# Refining a minibinder against 7-cyano-7-deazaguanine reductase

The target is NADPH-dependent 7-cyano-7-deazaguanine reductase from Epsilonproteobacteria.

Target sequence: MPPKNPSKTQNKPTNKSPIKNAKSTKQSNRYGEKQIQNFTVQKDLELWQNTAPNDYIIKITLPEFCCLCPRSGYPDFATLRLEYIPDKWLVELKAIKLYINSFMSRHISHEASINEIYSTLKSKLKPKWIKLTAEFNPRGNVHTTIEVRSDLVVPKKPKF

Starting minibinder, 63 residues: MYIIEYPSARRARRAARAARKFFIRKNSDKYAGSRGRYIVIIFGDLSRRQLRRAVRRELRRLQ

Co-folded model of the target and the binder:
């Protein structure tokens, strides 16, 4: 009789290959500056109430976005452009700068980083409309621009 | 402050050089340096010289 249940002892290679590329740690207070504790979205992405009676567009340019290539740890650089029509909440400008800076030690792809930032800001701000655009500096001959919008519609048929 | 470890000193130097060039071009409040397999990035309300000194001090402590 064969062994009855081969379903699976998976002898998958252990997935514990150490991640030897880049590691990060948080900024310390050793340098006598106002220290920013570990940035967590829940605690540190400060919001203010919007009391304005009109709808308006806020445009924020964050020209110093940096993250690390997931494979090599090589830095990827971009300019981010956030646009939103606030409902109840506004993001505080120093807080969004610190949030973006927290990506400097993150191993994350271009697409994943921008989509994470978009989803976080949409969830926290709950805006009437939001768009995030990232223009990545070229690597080799390739330029990437990524745009995510709350009103993005995927066409059913190509138009000629 | 961010400390990033690379698989080799060559990769760390390459990455730090790229970051430093970018931060200088942006007239940034950030400075990046490397020693061995490590990069340190420090930012804050300091002069570039002060940031460089702080980065160098931290890199020595990682030995």
């Amino acid at each position: 009789m064969p062994p009855k249940n081969p379903s699976k002892t998976q002898n998958k290679p252990t997935n514990k290959s150490p991640i030897k590329n880049a590691k990060s740690t948080k900024q310390s207070n050793r340098y006598g500056e106002k220290q920013i504790q570990n940035f967590t979205v829940q605690k540190d992405l400060e919001l203010w109430q919007n009391t304005a009676p009109n709808d308006y567009i806020i445009k924020i340019t964050l020209p110093e976005f940096c993250c690390l290539c997931p494979r090599s740890g090589y830095p990827d650089f971009a300019t981010l452009r956030l646009e939103y029509i606030p409902d109840k909440w506004l993001v505080e400008l120093k807080a969004i700068k610190l949030y973006i800076n927290s990506f400097m030690s993150r191993h994350i792809s271009h697409e994943a980083s921008i989509n994470e930032i978009y989803s976080t800001l949409k969830s926290k701000l709950k805006p009437k409309w939001i768009k995030l655009t990232a223009e990545f500096n070229p690597r080799g001959n390739v330029h990437t621009t990524i745009e995510v919008r709350s009103d993005l519609v995927v066409p059913k048929k190509p138009k000629f | 402050m961010y400390i990033i470890e690379y698989p080799s000193a060559r990769r760390a130097r390459r990455a730090a050089r790229a970051a430093r060039k970018f931060f200088i071009r942006k007239n940034s409040d950030k400075y990046a340096g490397s020693r061995g397999r490590y990069i340190v990035i420090i930012f804050g309300d300091l002069s570039r010289r002060q940031l460089r000194r702080a980065v160098r001090r931290e890199l020595r402590r990682l030995q």

The target's site includes strands carrying Glu64, Cys66, Leu68, Gly73, Tyr74, Pro75 and Phe77, and a helical stretch from Lys97 to Met104. Every structure and change in binding described here comes from computation, and none has been checked by experiment. Each variant is built on and compared with the incumbent, the best design so far.

## Tyrosine 6 to isoleucine, serine 28 to arginine

Problem: Binder Tyr6 hydrogen-bonds to the backbone of target Gly73, and binder Ser28 to target Glu64. Sort this variant into one of three bins: stronger binder, weaker binder, or no change.

Solution: A far weaker binder, by prediction, with no reliable placement on the target. Isoleucine cannot supply tyrosine's hydrogen bond and arginine may be too long, but either mutation could be responsible.

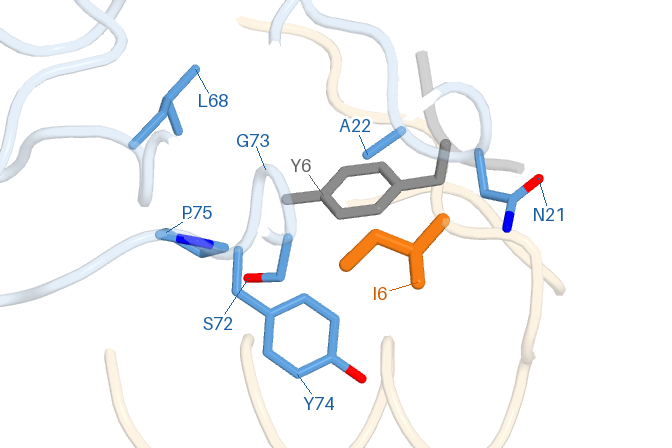
Tyrosine 6 to isoleucine near target Gly73 and Tyr74, with the old side chain gray, the new one orange and target residues blue. Here and below, any dashes link polar atoms that lie close in one sampled model; the text counts only contacts that most of the models share.

## Arginine 14 to valine, glutamate 58 to isoleucine

Problem: Binder Arg14 rests against target Tyr74, while binder Glu58 has no lasting contact. Would these mutations be expected to raise or lower binding?

Solution: Lower it, most likely. The bound arrangement becomes uncertain. Valine may be too short to cover the target's ring, although the two effects cannot be separated.

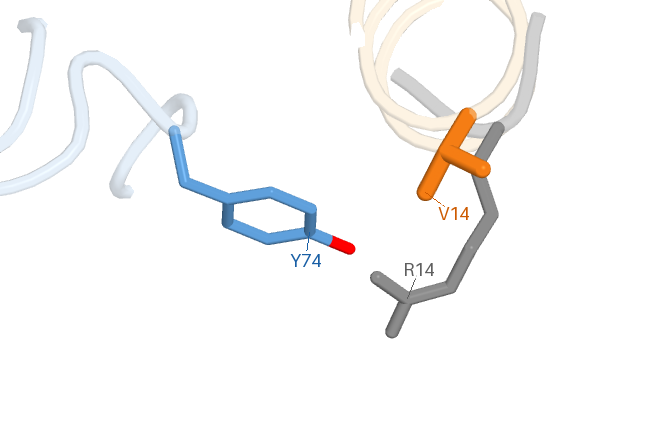
Arginine 14 to valine beside target Tyr74.

## Isoleucine 4 to phenylalanine, aspartate 45 to phenylalanine

Problem: Ile4, in the binder's first strand, touches target Leu68 and Ser105; binder Asp45 has no steady partner there. Is this variant predicted to bind more strongly?

Solution: No, it appears to bind far more weakly, and no dependable complex emerges. A ring might crowd position 4, but the loop mutation could also contribute.

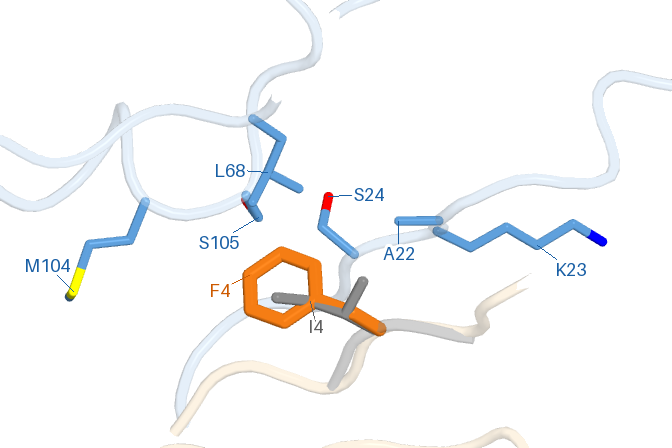
Isoleucine 4 to phenylalanine, overlaid on the earlier pose near target Leu68 and Ser105.

## Tyrosine 2 to tryptophan

Problem: Binder Tyr2 lies against target Ser102, Met104 and Ser105. Should tryptophan here be considered a downgrade?

Solution: No, it is predicted to be essentially a lateral move and is not kept. Trp2 touches target Asn101 and Met104, while binder Phe43 loses its contact with the latter. The larger ring seems merely to trade contacts.

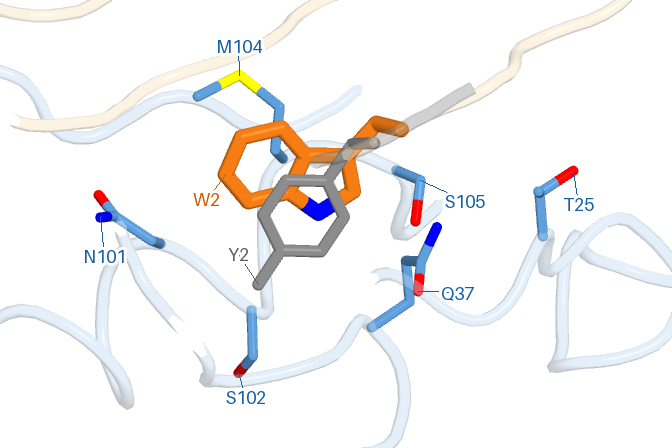
Tyrosine 2 to tryptophan near target Asn101, Ser102, Met104 and Ser105.

## Lysine 26 to glutamine

Problem: Lys26, in the binder's first helix, touches target Glu64. Is glutamine tolerated without loss of predicted affinity?

Solution: Yes, with computed affinity about unchanged, so the incumbent stays. Gln26 hydrogen-bonds to the backbone of target Pro63, but binder Ala18 loses target Tyr74. Gains and losses may cancel.

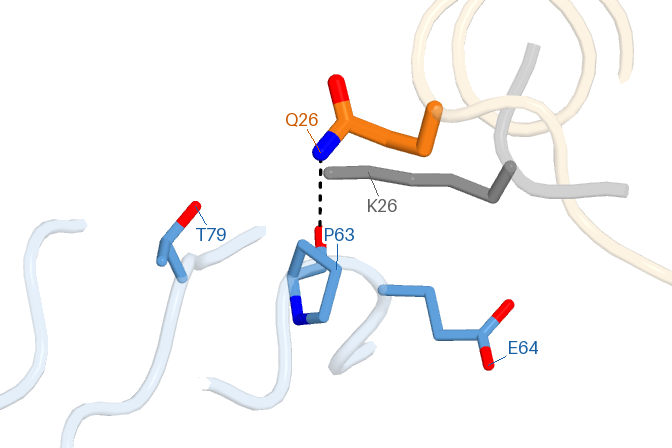
Lysine 26 to glutamine near target Pro63 and Glu64.

## Alanine 15 to methionine, arginine 61 to glutamate

Problem: Binder Ala15 sits against target Pro75; binder Arg61 makes no persistent contact. Which bin fits this variant: stronger, weaker or unchanged?

Solution: Much weaker in the model, with no trustworthy pose. Methionine may overfill the space, though the charge reversal cannot be ruled out.

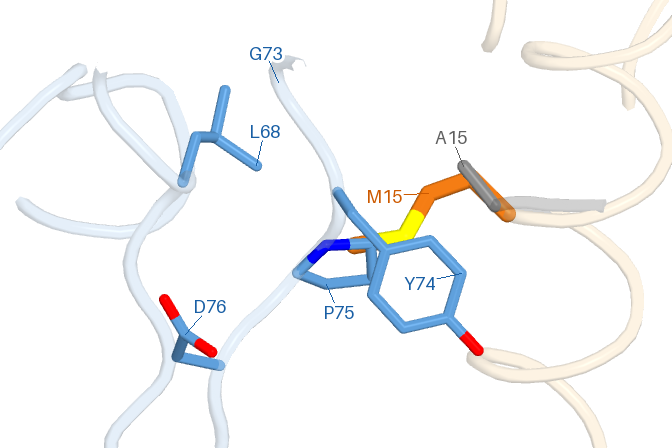
Alanine 15 to methionine, overlaid on the earlier pose near target Tyr74 and Pro75.

## Lysine 30 to histidine

Problem: Lys30, in the binder's second strand, forms a salt bridge with target Glu64 and leans on target Met104. Would histidine be expected to raise or lower binding?

Solution: Lower it, most likely by a lot. The binder no longer docks convincingly. Histidine is shorter and mostly uncharged, so it probably cannot maintain the bridge.

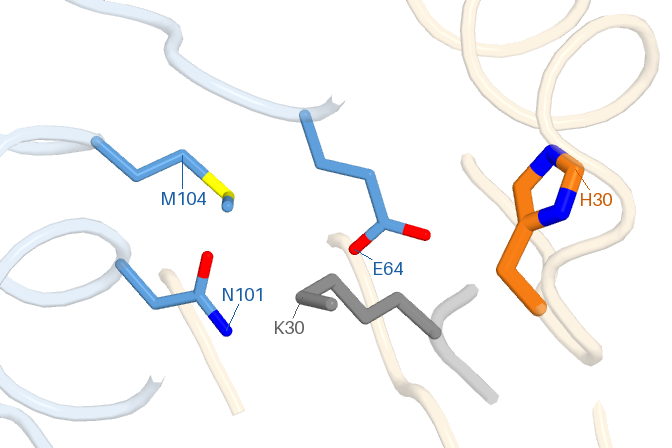
Lysine 30 to histidine near target Glu64, Asn101 and Met104.

## Phenylalanine 22 to histidine

Problem: Phe22, in the binder's first helix, contacts target Glu64 and Phe77. Is the histidine variant predicted to bind more strongly?

Solution: No, it appears to bind more weakly, and its position is uncertain. A smaller, polar ring is presumably a poorer partner for target Phe77.

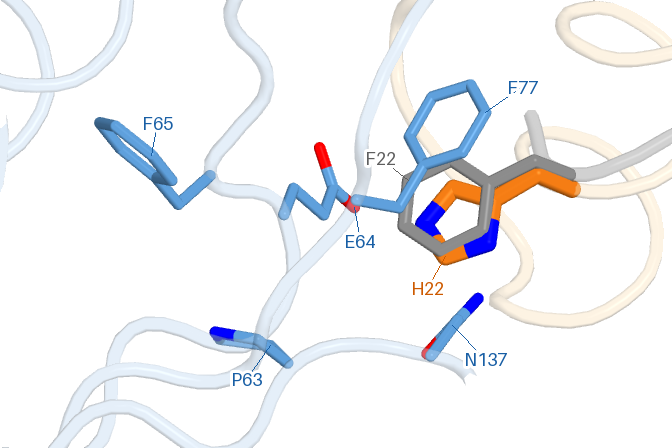
Phenylalanine 22 to histidine near target Glu64 and Phe77.

## Alanine 19 to phenylalanine

Problem: Ala19, in the same binder helix, only grazes target Phe77. We would like to know whether phenylalanine here is a downgrade.

Solution: No, it is a large predicted upgrade and becomes the incumbent. Phe19 nestles against target Cys66, Leu68, Pro75 and Phe77, and binder Phe22 also reaches target Cys66. The ring likely covers a hydrophobic patch that alanine leaves open.

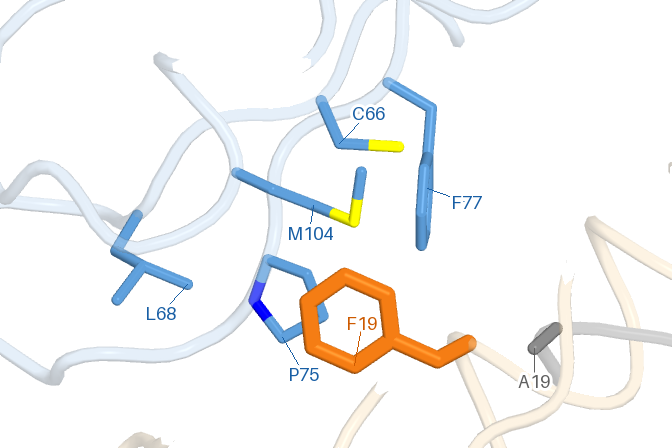
Alanine 19 to phenylalanine among target Cys66, Leu68, Pro75 and Phe77.

## Tyrosine 2 to tryptophan, alongside Phe19

Problem: Binder Tyr2 still touches target Ser102, Met104 and Ser105. Is tryptophan tolerated in this incumbent?

Solution: No, predicted affinity falls. Trp2 keeps those partners and adds target Lys26, while binder Ile3 gains a backbone hydrogen bond to target Thr25. These contacts do not explain the loss, but a mutation's effect evidently can depend on its background.

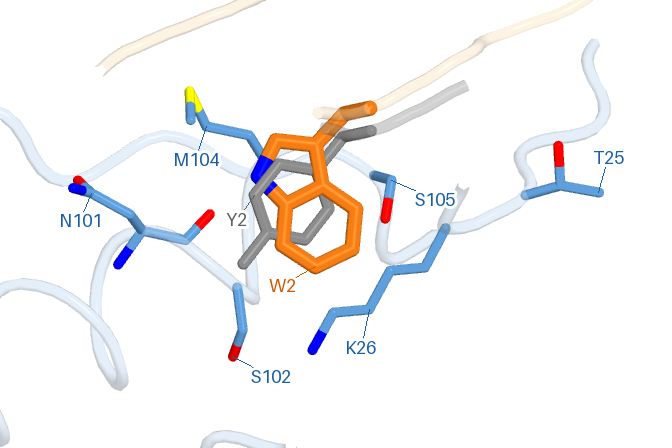
Tyrosine 2 to tryptophan near target Thr25, Lys26 and Met104.

## Lysine 30 to leucine

Problem: Binder Lys30 both pairs with target Glu64 and touches target Met104. Sort the leucine variant: stronger, weaker or unchanged.

Solution: Far weaker, as computed. Leu30 retains target Met104, but the salt bridge disappears and binder Lys26 also loses target Glu64. New contacts from binder Phe23 and Phe43 do not compensate. As with histidine, the missing charge is the likely cause.

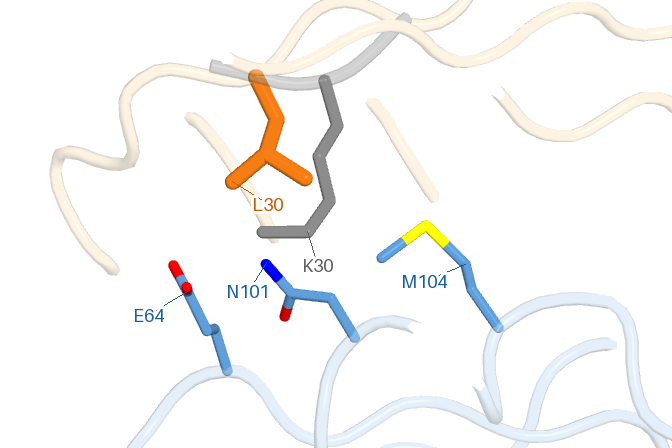
Lysine 30 to leucine near target Glu64 and Met104.

## Isoleucine 41 to leucine

Problem: Ile41, in the binder's third strand, presses against target Met104. Would leucine be expected to raise or lower binding?

Solution: Lower it, most likely. Leu41 hardly reaches that methionine, and binder Ile4 loses target Ser105. Since leucine and isoleucine are isomers, branching probably matters here.

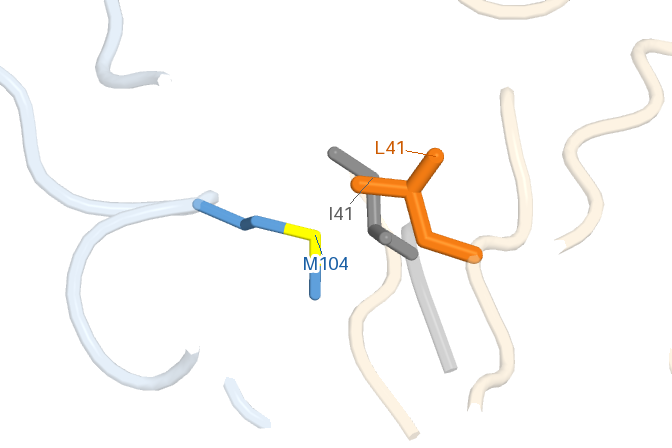
Isoleucine 41 to leucine beside target Met104.

## Alanine 15 to valine

Problem: Binder Ala15 now just brushes target Tyr74 and Pro75. Is the valine variant predicted to bind more strongly?

Solution: No, it appears comparable and is not kept. Val15 meets both residues more fully, but the binder shifts and its Ala18 loses target Phe77, perhaps offsetting the gain.

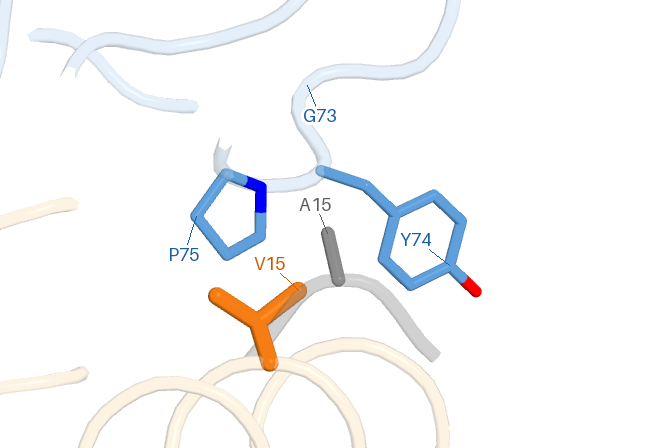
Alanine 15 to valine near target Tyr74 and Pro75.

## Glutamate 5 to lysine, phenylalanine 23 to asparagine

Problem: Binder Glu5 has no steady contact, and binder Phe23 lightly touches target Cys66 and Met104. Should this variant count as a downgrade?

Solution: Yes, a large predicted downgrade, without a credible pose. Phe23 might support the binder's own fold, but such sparse contacts establish no cause for either mutation.

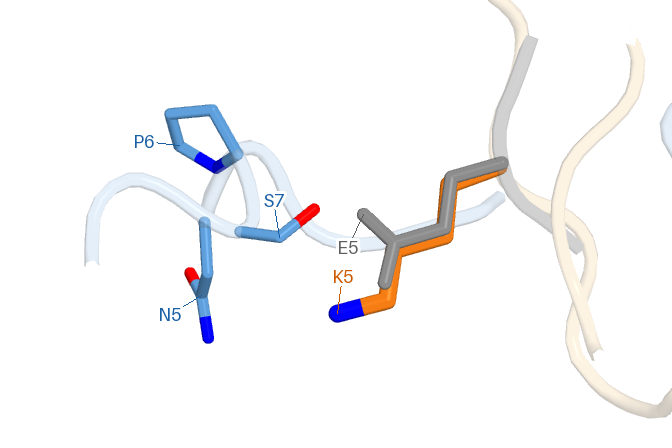
Glutamate 5 to lysine, overlaid on the earlier pose near target Asn5, Pro6 and Ser7.

## Glutamate 5 to aspartate, arginine 61 to methionine

Problem: Neither binder residue consistently touches the target. Are these mutations tolerated?

Solution: Yes, modelled affinity is about unchanged, and the incumbent stays. Asp5 finds no lasting partner, and Met61 only skims target Lys26 and Asn29, probably too lightly to matter.

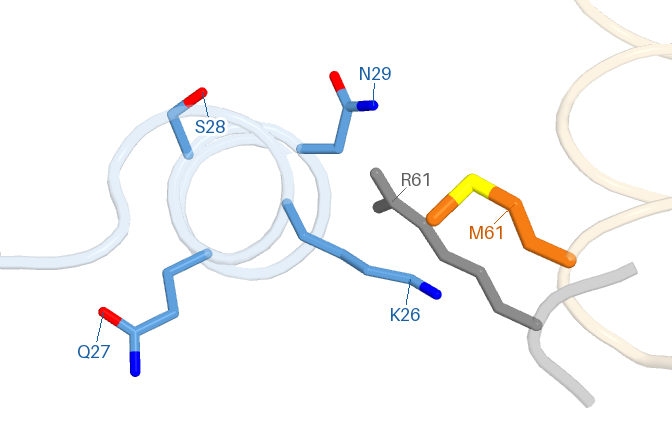
Arginine 61 to methionine near target Lys26 and Asn29.

## Glutamine 50 to glutamate

Problem: Gln50, in the binder's second helix, has no stable target contact. Does glutamate belong under stronger, weaker or no change?

Solution: No appreciable change is predicted, so it is not kept. The binder shifts, but Glu50 likewise stays disengaged, which may explain its indifference to the added charge.

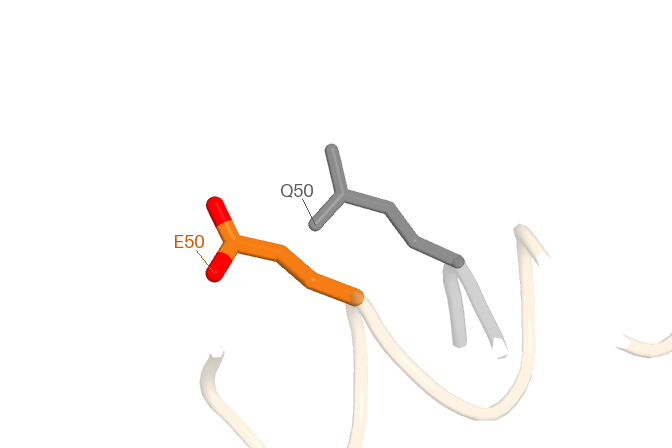
Glutamine 50 to glutamate, with no target residue near enough to draw.

## Lysine 30 to leucine, alanine 54 to asparagine

Problem: Binder Lys30 engages target Glu64 and Met104, while binder Ala54 has no regular contact. Would this pair of mutations be expected to raise or lower binding?

Solution: Lower it sharply, most likely. Binder Leu30, Phe19 and Phe23 all touch target Met104, but binder positions 26 and 30 lose target Glu64. Leucine alone already gives a large predicted loss, pointing again to the salt bridge.

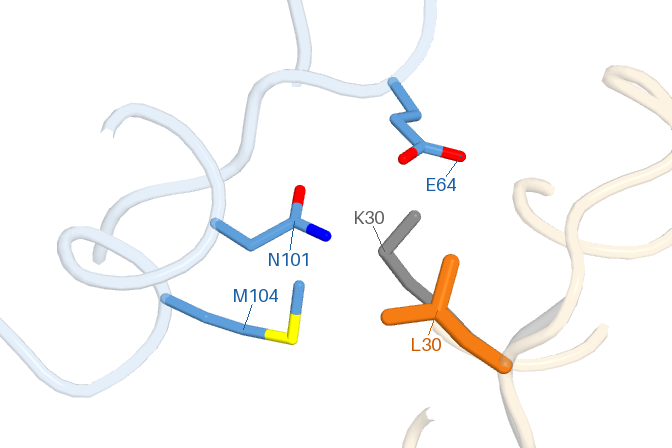
Lysine 30 to leucine near target Glu64, Asn101 and Met104.

## Lysine 26 to glutamine, asparagine 27 to glutamine

Problem: Binder Lys26 touches target Pro63 and Glu64; its loop neighbor Asn27 has no steady contact. Is this variant predicted to bind more strongly?

Solution: Yes, it appears to, and it becomes the incumbent. Gln26 touches target Glu64, while binder Gln27 gains no partner, so the contacts leave the improvement unexplained. Gln26 alone is neutral in the starting design, but that background differs, so neither mutation can claim the credit.

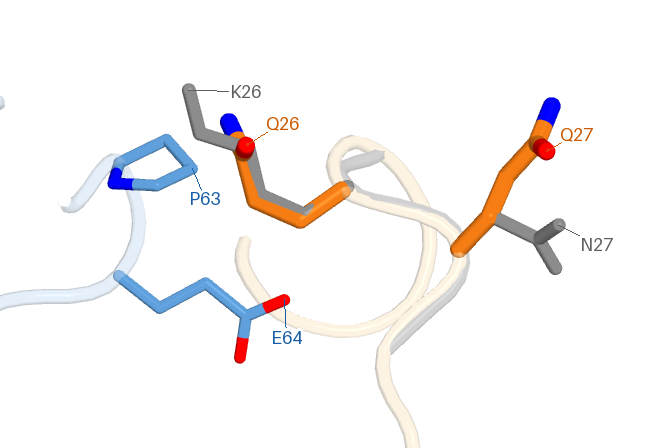
Lysine 26 to glutamine and asparagine 27 to glutamine near target Pro63 and Glu64, with the old binder overlaid on the new pose.

## Phenylalanine 19 to valine

Problem: Binder Phe19 contacts target Cys66, Leu68, Pro75 and Phe77. Is valine a downgrade from the incumbent?

Solution: Yes, a large one by prediction. Val19 reaches only target Pro75 and Phe77, and binder Ala18 and Phe22 also lose contacts. Like alanine, valine seems too small to span the patch.

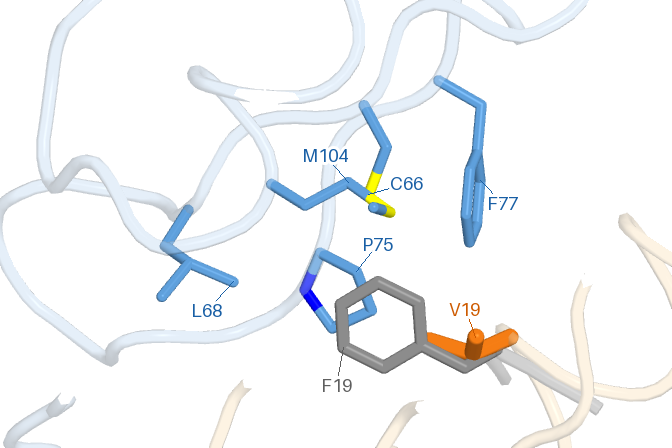
Phenylalanine 19 to valine among target Cys66, Leu68, Pro75 and Phe77.

## What this target wants from a binder

The best design carries alanine 19 to phenylalanine, lysine 26 to glutamine and asparagine 27 to glutamine. It is predicted to bind far better than the start, with a confidently modelled interface.

Final sequence: MYIIEYPSARRARRAARAFRKFFIRQQSDKYAGSRGRYIVIIFGDLSRRQLRRAVRRELRRLQ

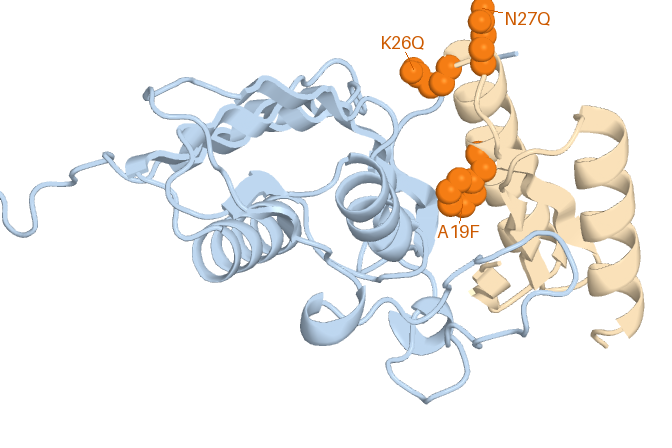
The final complex, with the target pale blue, the binder pale orange and side chains that differ from the start as orange spheres.

The predictions favor phenylalanine at binder position 19, covering target Cys66, Leu68, Pro75 and Phe77, with another nonpolar ring at binder position 22. They also favor a long, positive side chain at binder position 30 to pair with target Glu64, and isoleucine at 41 against target Met104. Glutamines at binder positions 26 and 27 are favored together, for unclear reasons.

Binder Ile4, Tyr6, Arg14, Phe23 and Ser28 seem worth keeping, as does a small residue at 15, though the losses there come from paired mutations. In the final model, binder Met1, Ala54, Arg57 and Glu58 also meet target Tyr31, a contribution no variant isolates.

The predictions argue against shrinking binder Phe19, making Phe22 polar, removing the charge of Lys30 or reshaping Ile41, and they show no benefit from enlarging Tyr2.